Client: My target is a metal-sulfur cluster assembly factor from a Dehalococcoidia bacterium. The site mixes aromatic rings and leucines with acidic side chains and loop backbone. How can a nanobody cover the greasy parts while satisfying the polar ones?

Target: MEEITKEELVEVIRAQLQDVYDPEFGFNIIELGLVYDIQVNDGVAEITMTFTTPFCPYGPALIEQTRLKVLEIPEITDVKVNITFDPPWDPRVHASEDVKLLLGMTGITSLLAGGGEDLD

Starting nanobody: QVQLQESGGGLVQAGGSLRLSCAASGRTSGIRAFGWFRQAPGTEREFVAAILWINDRTYYADSVKGRFTISIDKAKNTVYLQMNSLKPEDTAVYYCAAFVQERGEPLRVYWGQGTQVTVSS

Folding the sequences together gives this model.
């Protein structure tokens, strides 16, 4: 009868969120660095996240997909999704190394300045 | 699990054009993007261009904007790089990359073996 630790449950939540895709990039919200914080207390998950732009037309659908994906976890009874733009999303800081590579934002390529201006 | 084969490299005079192709084979479901990168001797591999699978949005390094065009044939799992107005500084080995994720799997980057592009003055 081993209870799942809070830390283990956070990692299960993070793994589930890798199947939630941003519709503007087609990469998951974890790889894009859109999830800023995951908290879980007494079966209630609280996800703090952002969007790739402040005027994302898909925001409500993305919030609902996030909520539903986390609710698939048996230990989770409720999910709260908090949207923030502080800090603003910056893929040069927040994205995974593989997403940075694709967008031309790794060290040497970031100094070339080519990829960052084309994000919007 | 994904194999990438580049073709279309070669020797060309400055101001000329080449078209590179990269065909993906193997487990190609889950391709999220293709990219082109290049590496000249004694340098790090640098970004050239990328294209997103979902909406064909493109990204270019500043050094190639207006000269190079990336495109995709999704039915053939093939990405192209049309290189116009070539300069000697474009001389490099060009690598194709595929960014692949299946449901429940981590994102993985697959690389081709490269094709040489040499631009003579």

Consultant: That depends on shape as well as chemistry. All structures and binding changes here are computed, not measured at the bench. Numbering runs sequentially along each chain, with no antibody scheme, and swaps always name binder residues.

Client: Take R32S. In CDR1, R32 hydrogen-bonds to target Y21 and lies against Y21 and F27. How does the mutant rank against the start?

Consultant: Above it in predicted binding, so it becomes the working design. S32 keeps only the F27 contact, but binder Q101 gains packing on target F27 and hydrogen bonds to the backbone of G26 and N28. Removing the long arginine may let that glutamine settle in.

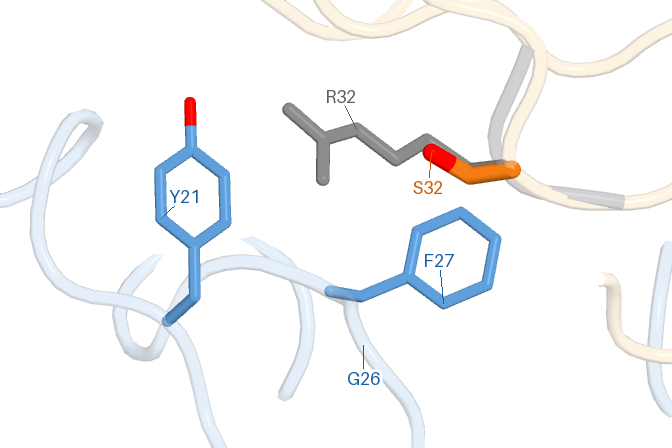
R32S beside target Y21, G26 and F27, with the old side chain gray, the new one orange and the target blue. Throughout, dashed lines are the polar contacts of just the one model drawn; the text counts only contacts that most of the models share.

Client: In CDR2, Y59 rests on target L103 and L119, while the backbone of G104 in CDR3 hydrogen-bonds to target D19. Would Y59I+G104Y cost binding?

Consultant: Yes, a great deal is predicted to go. No reliable pose emerges. A ring replacing glycine could crowd the loop, though either swap may be responsible.

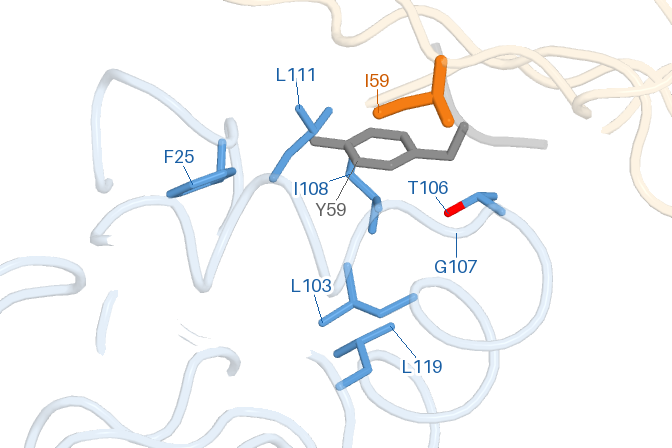
Y59I near target F25, L103 and L119.

Client: I54 in CDR2 touches target P23, F25 and G26, and R103 in CDR3 sits near target K69. Which binds more tightly, I54V+R103Y or the working design?

Consultant: The mutant is predicted to, and both swaps carry forward. V54 still covers F25 and G26, and Y103 lies against target D19. Relieving repulsion between two positive charges plausibly helps, but the valine's share is unknown.

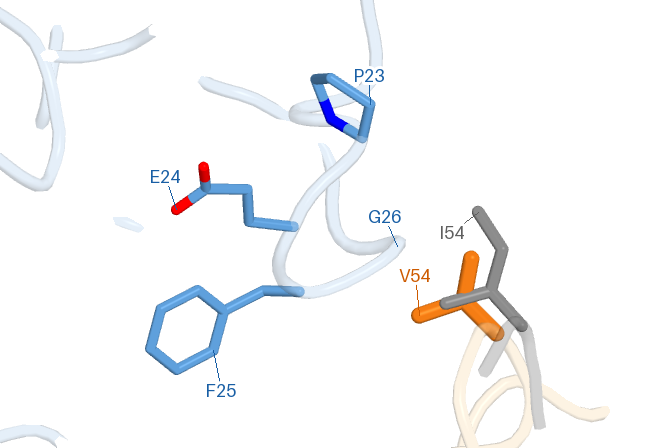
I54V beside target P23, F25 and G26.

Client: Now R57T+Y59F in CDR2. R57 grazes target G115 and E117, and Y59 at this stage only brushes target F25. Does the mutant retain less affinity?

Consultant: No, its predicted affinity is higher, and both swaps join the working design. T57 has no lasting contact, while F59 packs against target L103. A ring without a hydroxyl may suit that leucine, although neither swap is isolated.

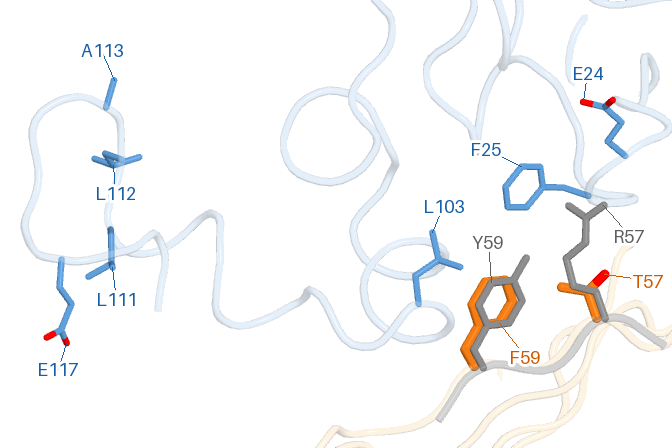
R57T+Y59F near target F25, L103 and E117.

Client: L52 in CDR2 meets target F25, and F99 in CDR3 meets target F27, L101 and L102. Does L52M+F99K improve, impair or maintain binding?

Consultant: It is expected to impair it severely. The binder cannot be placed with confidence. Burying a charged lysine among those hydrophobic residues is the likelier culprit, though methionine may contribute.

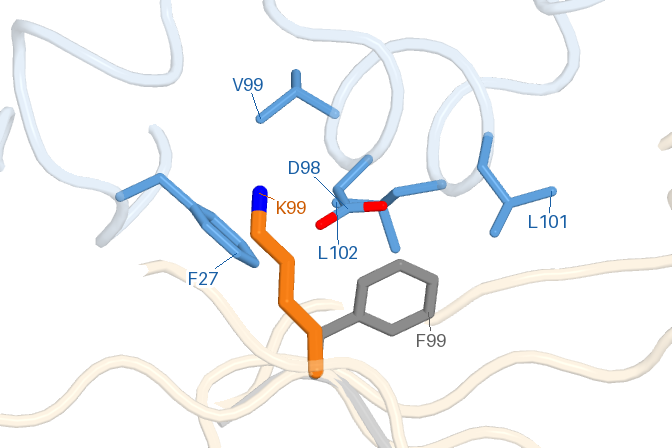
F99K laid onto the earlier pose, near target F27, L101 and L102.

Client: S32 touches target F27, and L107 in CDR3 touches target F27, E31 and D98. True or false: S32T+L107F changes binding very little?

Consultant: False; predicted binding deteriorates sharply. The pose becomes uncertain. Both swaps add bulk beside F27, where room may be scarce.

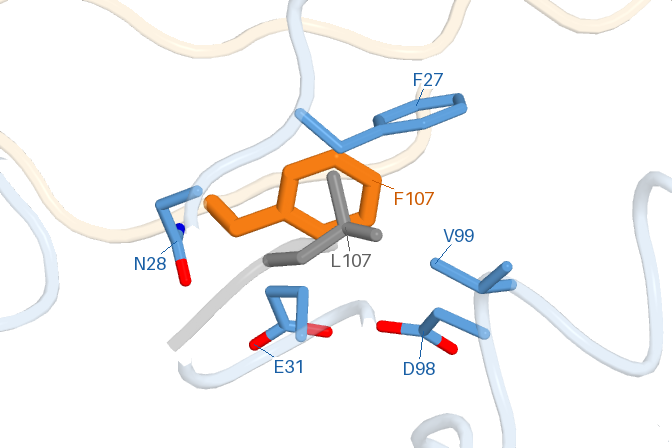
L107F beside target F27, E31 and D98.

Client: In CDR3, E102 skims target D19 and Y21, and P106 skims target Q18. Where does E102D+P106V rank?

Consultant: Far below the working design in predicted binding. D102 makes no consistent contact, and V106 just brushes target Q18 and E31. Such faint contacts don't explain the loss; the loop's shape may have changed.

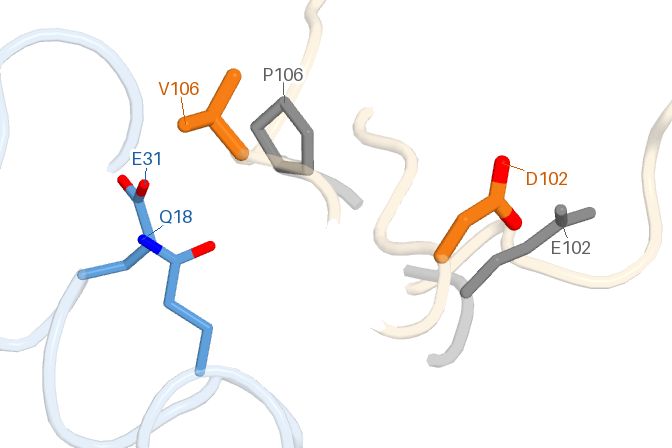
E102D+P106V near target Q18 and E31.

Client: Q101 in CDR3 packs against target Y21 and F27, and hydrogen-bonds to the G26 and N28 backbone and the N28 side chain. Binder G104 bonds to target D19. Would Q101I+G104N sacrifice binding?

Consultant: Yes, the computed loss is large. No dependable pose remains. Isoleucine cannot supply the amide's hydrogen bonds, and asparagine might strain the loop, but their effects can't be separated.

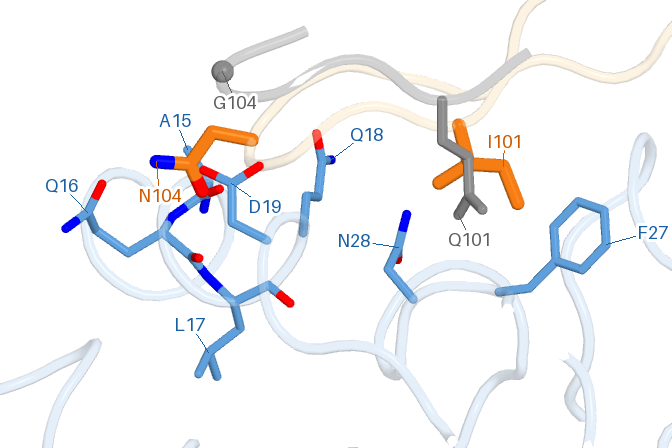
Q101I+G104N laid onto the earlier pose, near target D19, F27 and N28.

Client: L52I+G104Y alters the leucine on target F25 and the glycine bonded to target D19. Which holds tighter, mutant or working design?

Consultant: The working design, by a wide predicted margin. The mutant's placement is unreliable. Tyrosine at 104 has now fared badly with different partners, which casts suspicion on it without clearing the isoleucine.

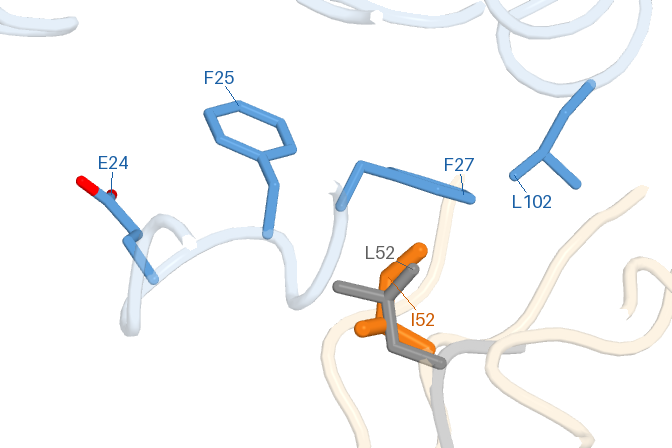
L52I near target F25, F27 and L102.

Client: Binder Y103 and G104 both contact target D19, by packing and by a backbone hydrogen bond respectively. Does Y103F+G104A keep less affinity?

Consultant: Yes, much less is predicted. Both D19 contacts survive, though binder V54 loses target F25, so the contacts explain little. The loop may need glycine's backbone freedom, or the tyrosine hydroxyl may matter.

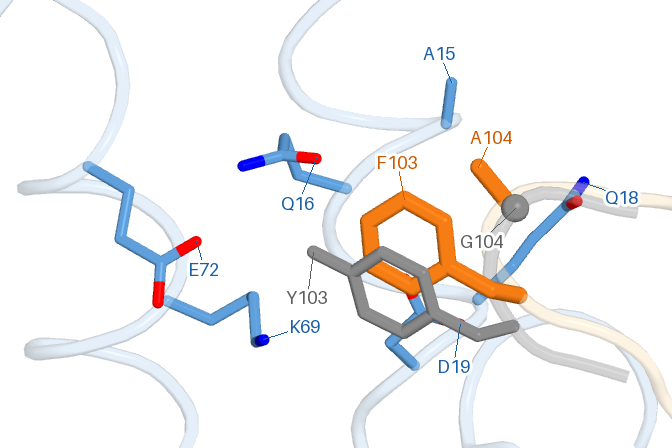
Y103F+G104A near target Q18, D19 and K69.

Client: S32 and F99 both touch target F27, and F99 also reaches target L101 and L102. What is your estimate for S32M+F99E?

Consultant: Binding is expected to suffer heavily. The modelled binder shifts to a different pose, with M32 on target I83 and F85, and E99 against target F55, hydrogen-bonding to its backbone. Glutamate probably suits the original greasy patch poorly, though methionine could also interfere.

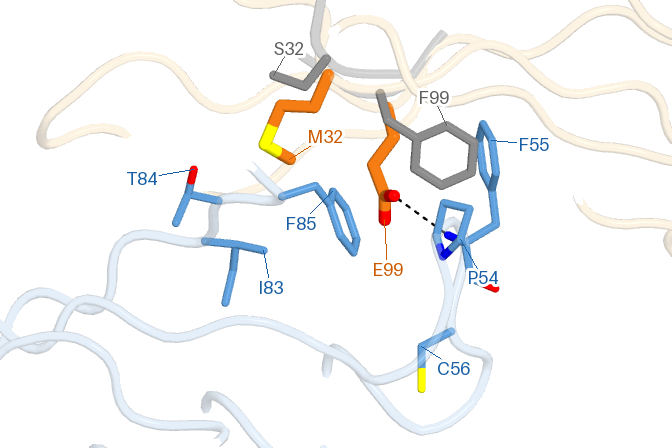
S32M+F99E near target F55, I83 and F85, with the old binder laid onto the new pose.

Client: A33 in CDR1 sits on target F27 and L102, which F99 also touches along with target L101. Does A33M+F99M leave binding about the same?

Consultant: No, predicted binding falls steeply. There is no trustworthy pose, although both replacements are nonpolar. Methionine may overfill the alanine's space or substitute poorly for a flat ring.

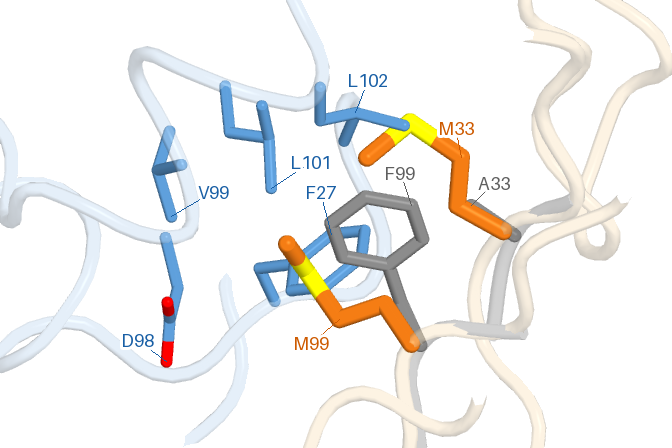
A33M+F99M laid onto the earlier pose, near target F27, L101 and L102.

Client: Q101R replaces the glutamine that lies on target Y21 and F27 and bonds to G26 and N28. How does it rank?

Consultant: Far beneath the working design in computed binding. Its pose is in doubt, and here one swap is responsible. Arginine is longer and its side chain cannot accept hydrogen bonds, so the site probably favors the amide's size and bonding pattern.

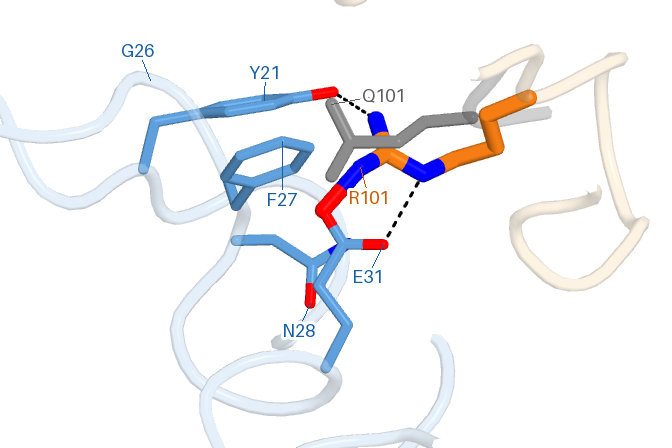
Q101R near target Y21, G26, F27 and N28.

Client: V54 covers target F25 and G26. True or false: V54W would cost binding?

Consultant: True, the predicted cost is large. W54 rests on target P23 and E24 instead, and framework F47 loses target L103. The indole seems too big for the valine's spot and may nudge the whole binder.

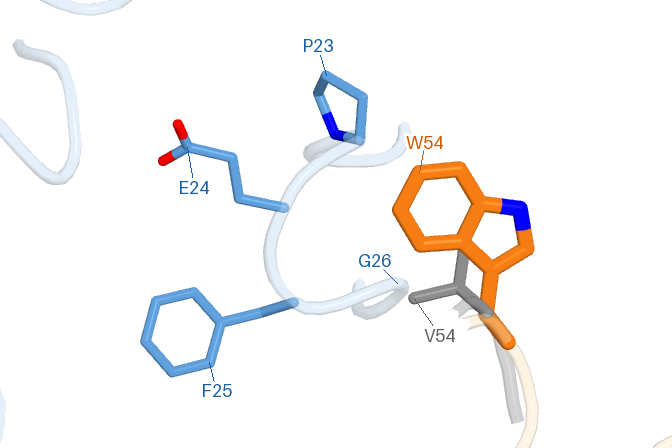
V54W beside target P23, E24, F25 and G26.

Client: L107 lies against target F27, E31 and D98. Which binds better, L107M or the working design?

Consultant: The working design is predicted to bind far better. M107 touches the same residues, so contacts alone don't account for it. Branched leucine may fit more snugly than a flexible chain.

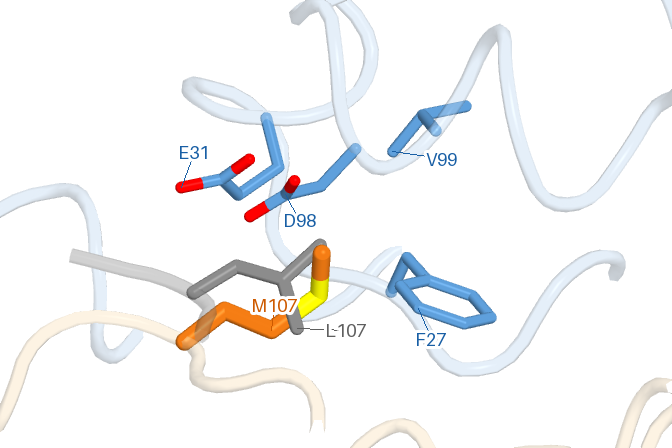
L107M beside target F27, E31 and D98.

Client: F99 packs against target F27, L101 and L102, while Q101 meets target Y21, G26, F27 and N28. Does F99Y+Q101F retain less affinity?

Consultant: Yes, far less by prediction. No convincing pose is found. Phenylalanine forfeits the amide's hydrogen bonds and tyrosine brings a hydroxyl to a greasy patch; either could be to blame.

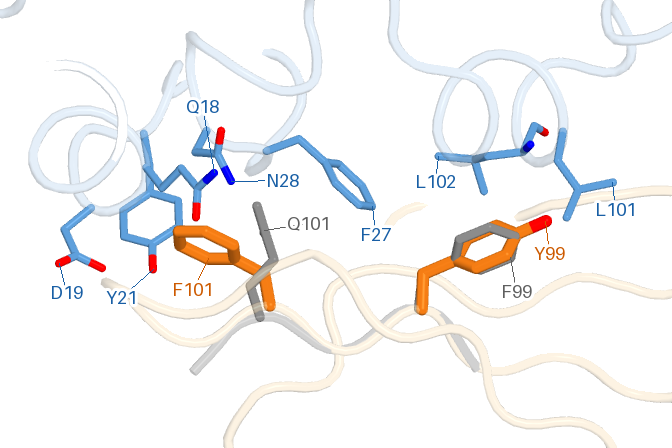
F99Y+Q101F laid onto the earlier pose, near target Y21, F27, N28 and L102.

Client: Which design is best overall?

Consultant: R32S+I54V+R57T+Y59F+R103Y, with a confidently modelled interface and far better predicted binding than the start.

Its sequence: QVQLQESGGGLVQAGGSLRLSCAASGRTSGISAFGWFRQAPGTEREFVAAILWVNDTTFYADSVKGRFTISIDKAKNTVYLQMNSLKPEDTAVYYCAAFVQEYGEPLRVYWGQGTQVTVSS

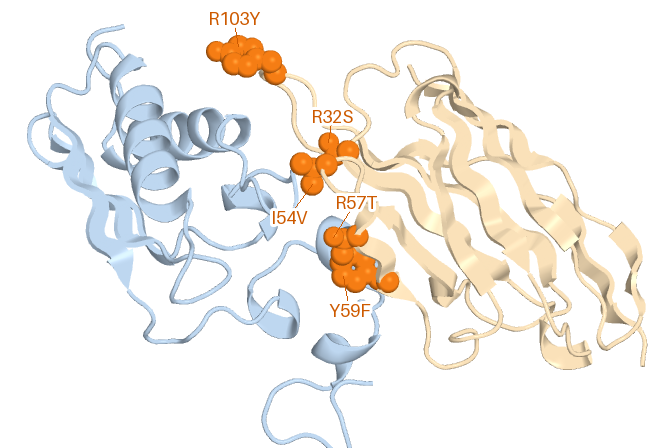
The final complex, with the target pale blue, the binder pale orange and the changed side chains as orange spheres.

Client: So what does this target want from a binder?

Consultant: The predictions favor a close-fitting nonpolar surface over target F25, F27 and L101 to L103. Binder A33, L52, F59, F99 and L107 supply it, alongside A50 and framework F37, F47 and W111, which no mutant probes. Polar anchors come from binder Q101, bonded to target G26 and N28, binder N55, bonded to the target E24 backbone, and binder G104, bonded to target D19.

They favor a small serine at 32, a compact aliphatic residue at 54, leucine at 107 and the glutamine amide at 101. On evidence from paired swaps only, they also favor phenylalanine at 59 and 99, neutral tyrosine at 103 and glycine at 104. They argue against charge in the hydrophobic patch, positive charge near target K69, extra bulk in snug positions, and assuming that a similar side chain will fit as well.